# Minibinder design against the Erysipelotrichia single-stranded DNA-binding protein

The target is the single-stranded DNA-binding protein of an Erysipelotrichia bacterium.

Target sequence: MISDIVVTGTLGKKINSYLRELIIENFNNLTAKKENFIIPIADWFKNENGKFHNLKEGTFVFIRGRIESEAEIGLYVVAETLEIYSYGHVSSM

Starting binder sequence: HLNDVELSPTESFNFAVAEYGAKGPITTDQMLQIFREIPRTLKEGGKKELTIADVKAIAERVLQ

This is the structural model for those sequences.
Amino acid sequence: MISDIVVTGTLGKKINSYLRELIIENFNNLTAKKENFIIPIADWFKNENGKFHNLKEGTFVFIRGRIESEAEIGLYVVAETLEIYSYGHVSSM
Amino acid sequence: HLNDVELSPTESFNFAVAEYGAKGPITTDQMLQIFREIPRTLKEGGKKELTIADVKAIAERVLQ
Repeated sequence: MISDIVVTGTLGKKINSYLRELIIENFNNLTAKKENFIIPIADWFKNENGKFHNLKEGTFVFIRGRIESEAEIGLYVVAETLEIYSYGHVSSM
Repeated sequence: HLNDVELSPTESFNFAVAEYGAKGPITTDQMLQIFREIPRTLKEGGKKELTIADVKAIAERVLQ
């Protein structure tokens, strides 16, 4: 494990069989502007048919995990624990 | 002014952490509490976005 990170964002589209977009939405207080970033994210098991990979787009997530790297992808996040909010309630996975 | 700007849930979280993290360390448990308070507050207000003022109130309550 090369890192221990916390990120929050919204799940976007699938990138491949185990990666999804995590959309990081910021308000920059200095410029008074909204800014968006996309980072690749997978769950720990990288399961194409798993619950995480198949969550609805727009799901609000809190993630603790690590950064990994792969030659063609570069850096991506692996979720070791996560909590989700789909409209209605917050739950853990 | 800026307190009336409306933020999405993710913008609200990131604003709270950036603004109050500059003042001192925030624990993972405190970050998780902020994460949970955002949708709860939206549901209570019947809203899809929080103002910066709302987000500051959440952060100050959690981070006391």

All structures and binding outcomes here come from computational prediction rather than measurement.

## Step 1

The mutations are L to I at position 7 and M to I at position 31. This variant is predicted to bind far less strongly than the starting design, which remains the template.

In the template, loop residue L7 rests against target F27, and M31 in helix 2 against target V6 and F62. The variant cannot be placed reliably on the target. Isoleucine is still hydrophobic, but it branches close to the backbone and may fit one or both sites poorly.

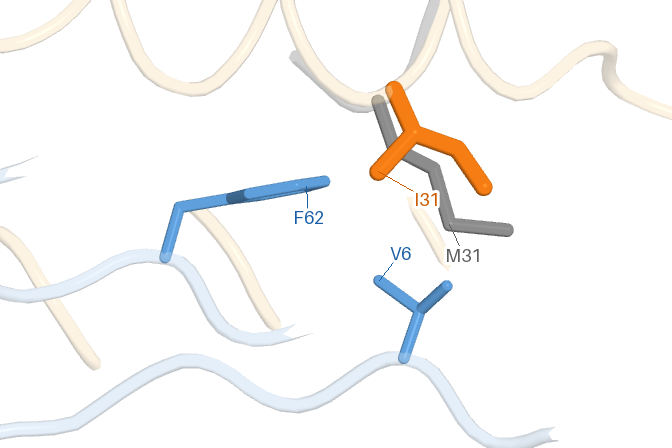
M to I at position 31 beside target V6 and F62, with the old side chain gray, the new one orange and target residues blue. The close-ups each come from a single predicted structure, whose polar contacts are dashed; the text goes by what most predictions agree on, which may be fewer bonds.

## Step 2

This step changes L to F at position 7, F to L at 15, E to R at 19 and F to H at 35. Once these are introduced, the predicted interaction weakens sharply, so the template stays.

No dependable complex emerges. The original L7 and F15 contact target F27, E19 hydrogen-bonds to target N29, and F35 covers target T8, F60, V61, F62 and E83. Polar histidine may suit that largely hydrophobic patch badly, though any of the mutations could contribute.

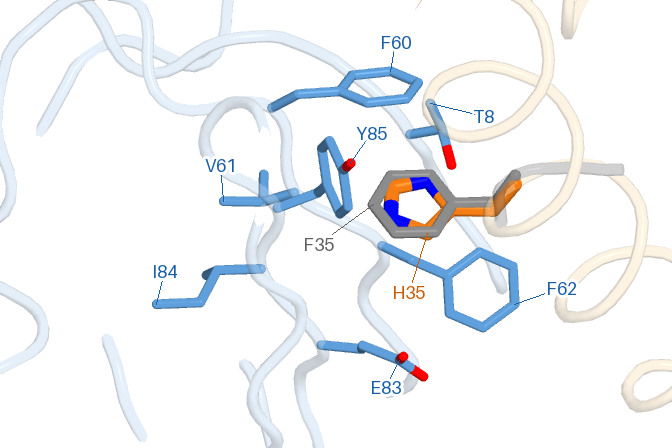
F to H at position 35, with target T8, F60, V61, F62 and E83.

## Step 3

Here the mutations are E to Q at position 11 and F to W at 13. The predicted binding outlook is positive, and the variant becomes the template.

Both sit in helix 1. E11 forms a salt bridge with target K34 but lies close to the like-charged target E25. Q11 gives up the bridge and the repulsion while keeping the backbone hydrogen bond to E25. W13 retains the phenylalanine's contacts with target T8 and F62, and its larger ring also reaches V6 and V7. Either change could explain the gain.

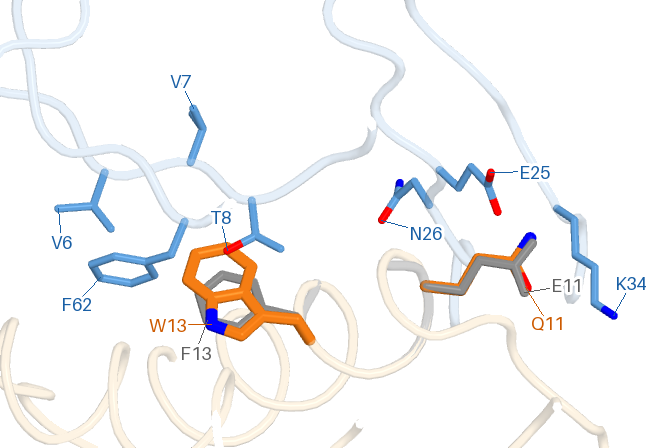
E to Q at position 11 and F to W at 13, with target V6, V7, T8, E25, K34 and F62.

## Step 4

The variant has L to Y at position 2, E to D at 6, N to Q at 14 and R to T at 36. Carrying these, the binder is expected to attach less firmly, and the template is unchanged.

N14 hydrogen-bonds to the backbone of target E25, whereas the longer Q14 only grazes that residue. T36 touches target V90 but loses the arginine's salt bridge to E83. These polar losses are plausible causes, since the contacts at binder positions 2 and 6 hardly change.

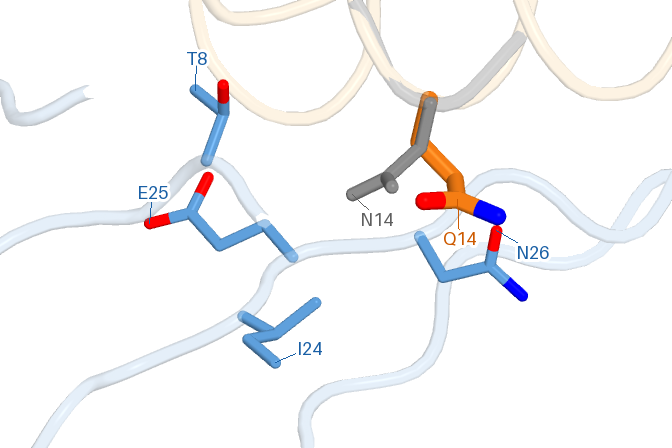
N to Q at position 14, with target T8, I24, E25 and N26.

## Step 5

The mutations are V to Y at position 5, W to L at 13, M to P at 31 and L to K at 32. The variant is predicted to bind much less strongly and is set aside.

Its position on the target is uncertain. Template residues W13, M31 and L32 all meet target F62, while V5 meets F27. Shrinking the ring, putting proline inside helix 2 and bringing a charge to a hydrophobic surface could each do harm.

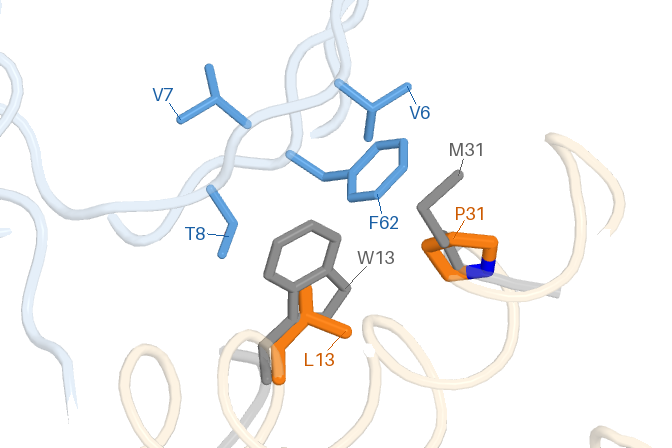
W to L at position 13 and M to P at 31, with target V6, V7, T8 and F62.

## Step 6

This step makes M to V at position 31 and K to S at 43. With these in place, the modelled interaction weakens greatly, and the template stands.

V31 still touches target F62 but no longer reaches V6. Neither side chain at binder position 43 holds a lasting contact here, so suspicion falls on position 31. As with isoleucine and proline, a shorter residue may be unable to match methionine's flexible reach.

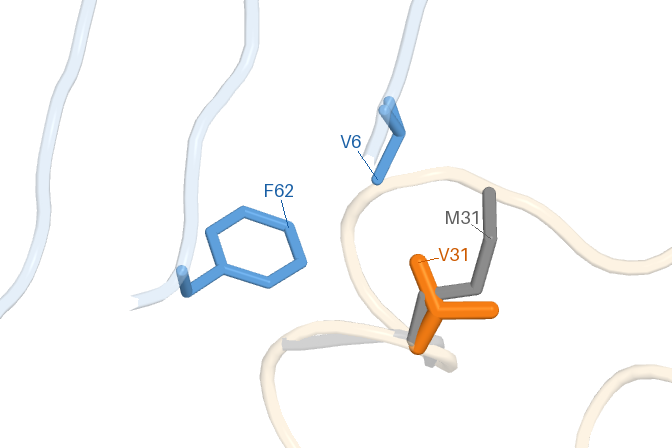
M to V at position 31, with target V6 and F62.

## Step 7

The changes are E to S at position 6, R to E at 36, P to I at 39 and K to V at 43. The predicted outlook for binding is strongly negative, so none is kept.

E36 trades the salt bridge with target E83 for a hydrogen bond to Y85. I39 loses the proline's hold on target F60 and Y85. V43 finds target Y87, and S6 keeps its backbone bond to K34. Elsewhere, binder V5 leaves target F27 and binder F35 leaves V61, suggesting a wider shift in fit.

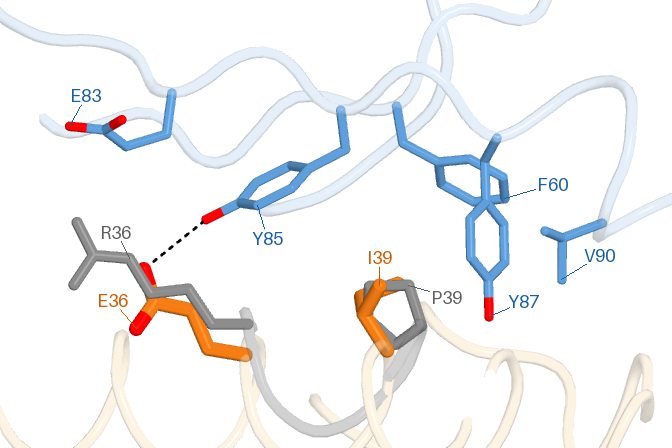
R to E at position 36 and P to I at 39, with target F60, E83, Y85 and Y87.

## Step 8

The mutations are Q to R at position 11 and L to W at 32. Carrying them, the binder is predicted to attach far less firmly, and the template holds.

The model settles on no reliable arrangement. Q11 lies against target E25, N26 and K34, and L32 against target F62 and E83. Both replacements are bulkier and may crowd these sites.

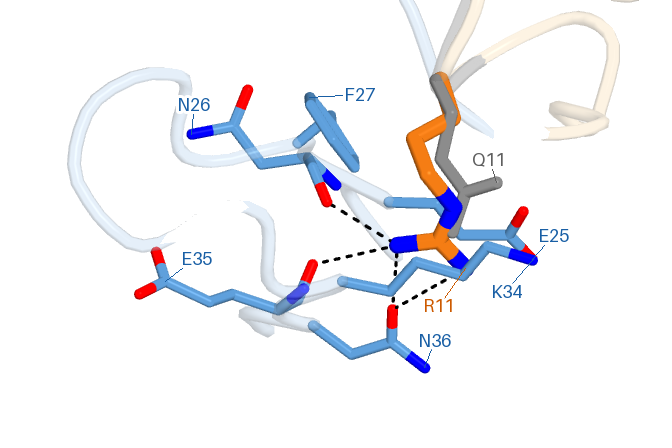
Q to R at position 11, with target E25, N26, F27 and K34.

## Step 9

This variant has V to E at position 5, T to N at 10, I to L at 26 and K to E at 43. It is predicted to bind more strongly, and it becomes the template.

E5 keeps the valine's contact with target F27 and adds a salt bridge to K34. In helix 1, T10 simply rests against target G9, I24 and E25, whereas N10 hydrogen-bonds to target T8 and to the backbones of T8 and E25. An amide can both donate and accept, which suits such exposed strand backbone. L26 makes no lasting contact, and E43 only brushes target Y85 and Y87. Positions 5 and 10 are the likelier contributors, though neither is isolated.

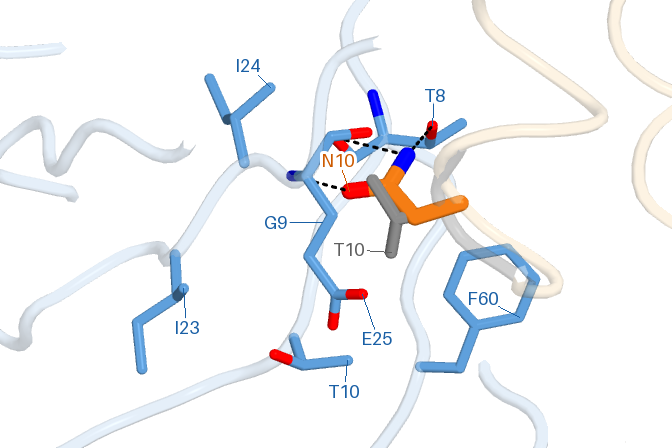
T to N at position 10, with target T8, G9, I24, E25 and F60.

## Step 10

The mutations are E to Q at position 6 and F to W at 35. Once they are introduced, the predicted interaction strengthens, and both pass into the template.

Q6 keeps the same backbone hydrogen bond to target K34. W35 covers the phenylalanine's patch, extends to target Y85 and V90, and hydrogen-bonds to the backbone of V61. Tryptophan offers a broader ring and an NH donor that phenylalanine lacks. This may outweigh the contacts lost between binder W13 and target F62, and between binder L32 and target E83.

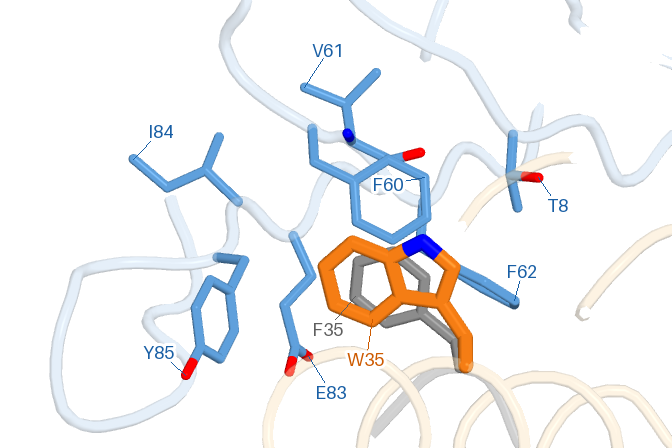
F to W at position 35, with target T8, F60, V61, F62, E83 and Y85.

## Step 11

This step changes T to E at position 28 and R to E at 40. The binding outlook is predicted to be about neutral, so the template is retained.

E28 replaces the threonine's hydrogen bond to target R64 with a salt bridge and still touches F62. E40 sits more closely against target Y85 than R40 does. Swapping one polar link for another may gain little because charged groups are already well solvated by water.

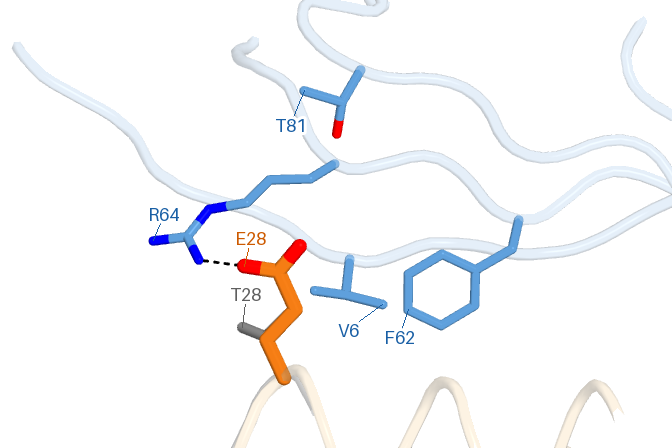
T to E at position 28, with target V6, F62, R64 and T81.

## Step 12

The changes are Q to N at position 6, Q to T at 11, F to E at 15 and L to Y at 32. Carrying these, the binder is expected to attach much less firmly, and the template stays.

No trustworthy complex is predicted. Template residues Q11 and F15 both lie against target F27, and L32 against F62. Shortening position 11 while replacing the ring at 15 with a charge could leave target F27 poorly covered, but the cause is unresolved.

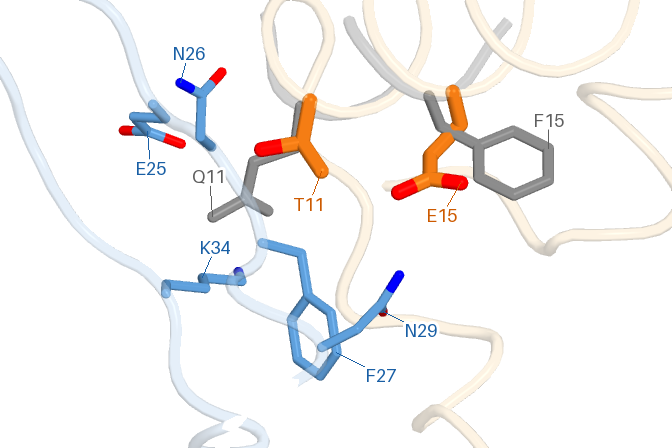
Q to T at position 11 and F to E at 15, with target E25, F27, N29 and K34.

## Step 13

The mutations are P to V at position 39 and R to M at 40. The variant is expected to bind less strongly and is not kept.

V39 touches target F60 and Y85 as proline does, while M40 loses a marginal contact with Y85. Binder W35 also loses its hydrogen bond to target V61. Proline may shape helix 2 in a way that positions the tryptophan.

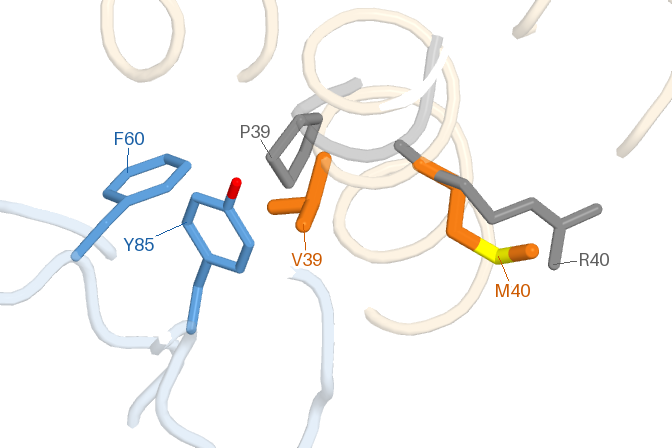
P to V at position 39 and R to M at 40, with target F60 and Y85.

## Step 14

This variant has S to R at position 8, Q to R at 11, T to F at 28 and R to W at 40. With these introduced, the computed interaction weakens sharply, and the template remains.

R8 and R11 both form salt bridges with target E25, but the backbone bond between position 11 and E25 disappears. So do the hydrogen bonds from binder Q6 to target K34 and from binder N10 to the target T8 side chain. F28 gains target V6 but loses the hydrogen bond to R64, and W40 finds no stable partner. The long arginines may displace a well-fitted network despite their complementary charge.

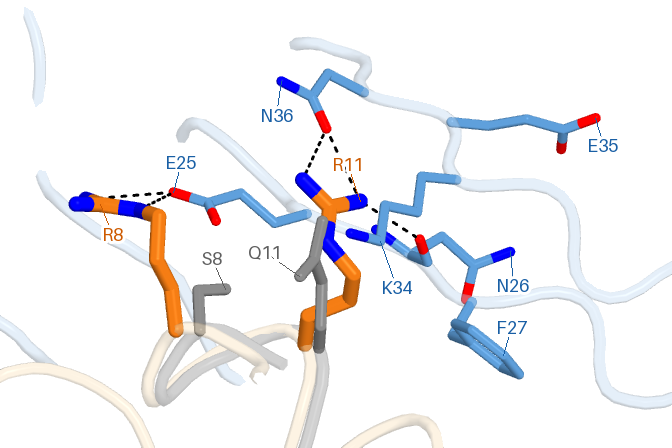
S to R at position 8 and Q to R at 11, with target E25, N26, F27, K34 and N36.

## Step 15

The mutations are N to A at position 10 and W to F at 35. The predicted binding outlook is negative, so the template is unchanged.

A10 still touches target E25 and F60 but cannot make the asparagine's hydrogen bonds. F35 loses target Y85 and the bond to the V61 backbone. This supports a role for side-chain bonds to the target's backbone, without separating the two positions.

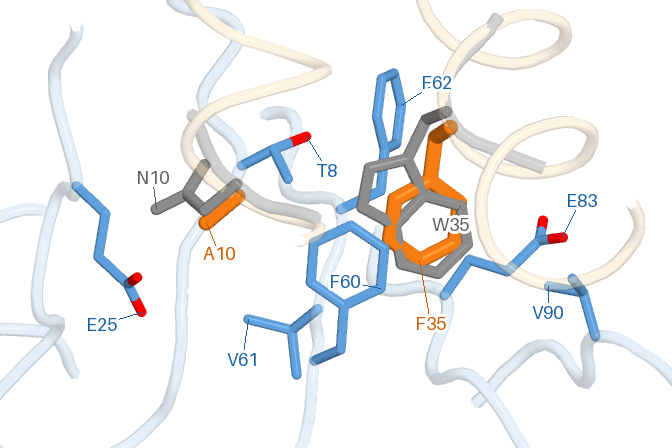
N to A at position 10 and W to F at 35, with target T8, E25, F60, V61 and F62.

## Step 16

This step makes S to T at position 8 and W to F at 13. Carrying both, the binder is predicted to attach less firmly, and neither is kept.

The threonine preserves the serine's hydrogen bond to target E25. F13 keeps target T8 but trades V6 for F62. Reaching V6 may matter more, although the contacts alone do not settle this.

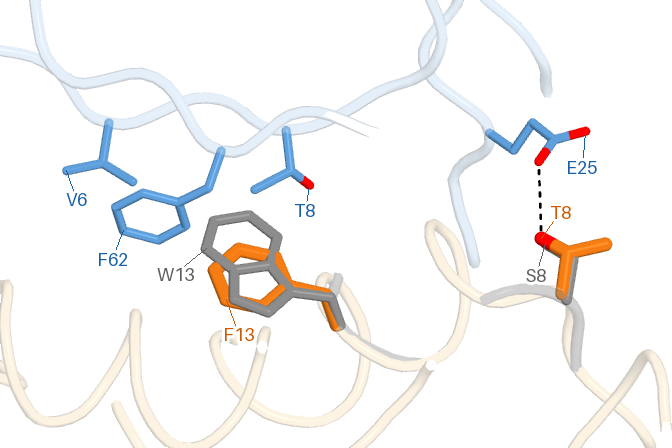
S to T at position 8 and W to F at 13, with target V6, T8, E25 and F62.

## Step 17

The changes are F to L at position 15, E to D at 19, L to M at 32 and P to N at 39. The variant is predicted to bind less strongly, and the template stands.

L15 and the shorter D19 both lose hydrogen bonds to target N29, while M32 keeps the contact with F62. N39 gains a hydrogen bond to target Y87, but binder W35 again loses its bond to V61 with the proline gone. These losses appear to outweigh the new link.

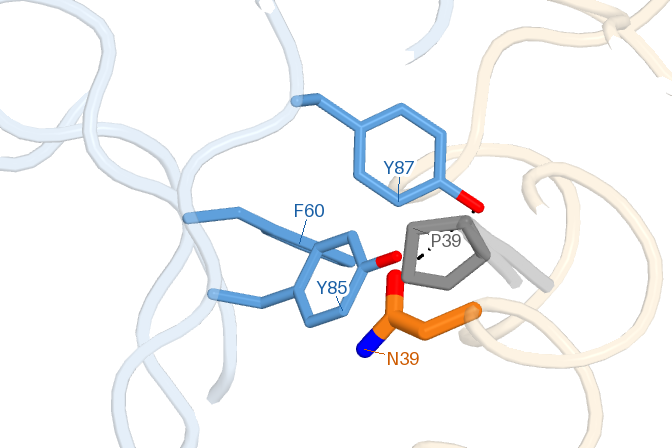
P to N at position 39, with target F60, Y85 and Y87.

## Step 18

The mutations are Q to E at position 11 and P to V at 39. Once these are introduced, the modelled interaction weakens greatly, so the template stays.

E11 gains a salt bridge to target K34 but loses F27. V39 keeps the proline's partners, yet binder T28 and M31 leave target F62, and T28 loses its bond to R64. The drop exceeds that in step 13, which also has V39, hinting that an acid next to target E25 is costly.

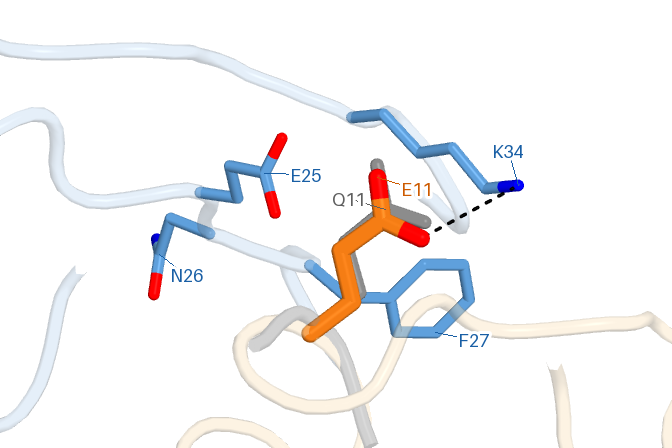
Q to E at position 11, with target E25, N26, F27 and K34.

## Step 19

This variant has Q to E at position 11, W to F at 13, W to F at 35 and E to K at 43. Its predicted binding outlook is strongly negative, and the template is retained.

All four restore starting residues. E11 pairs with target K34 but again faces the like charge of E25. F13 loses target V6, and F35 covers less surface and drops the V61 hydrogen bond. K43 keeps a bond to the backbone of target G88 but loses the glutamate's contacts with Y85 and Y87. The damage is plausibly cumulative.

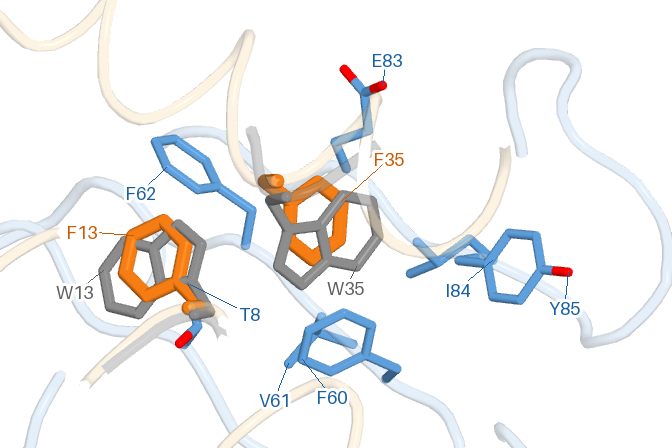
W to F at positions 13 and 35, with target T8, F60, V61, F62, E83 and Y85.

## The resulting design

The best design is the template from step 10, which accumulates the mutations of steps 3, 9 and 10. It has a confidently modelled interface and is predicted to bind far more strongly than the start.

Final binder sequence: HLNDEQLSPNQSWNFAVAEYGAKGPLTTDQMLQIWREIPRTLEEGGKKELTIADVKAIAERVLQ

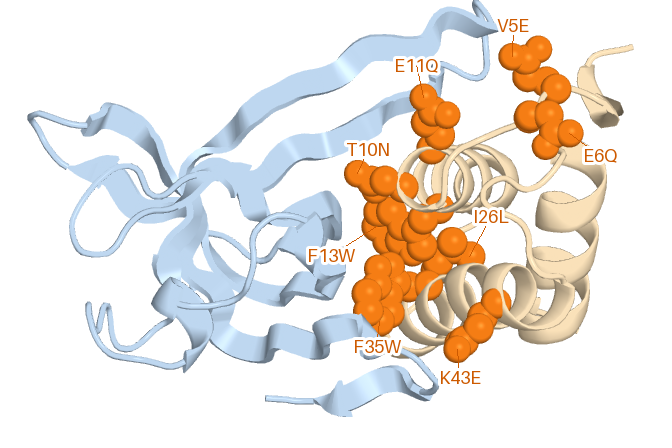
The whole final complex, with the target pale blue, the binder pale orange and side chains that differ from the start as orange spheres.

## What the target favors

The predictions favor large hydrophobic side chains over the target strands bearing V6, T8, F60 and F62. The binder supplies W13, the flexible M31, L32 and W35, which also bonds to the target V61 backbone. Binder P39 meets target F60 and Y85 and may help position W35, while binder L7 and F15 cover target F27.

Around target E25, they favor compact, neutral hydrogen-bonding residues: binder S8, N10, Q11 and N14. Charges appear better placed where binder E5 meets target K34, R36 meets E83, E19 meets N29 and E43 meets Y85.

They disfavor either charge at binder position 11, shorter residues at 31, smaller side chains at 13 and 35, and replacement of P39. Every mutation was tested alongside others, so these preferences are inferences. An added salt bridge does not by itself improve predicted binding, especially when existing hydrogen bonds are lost with it.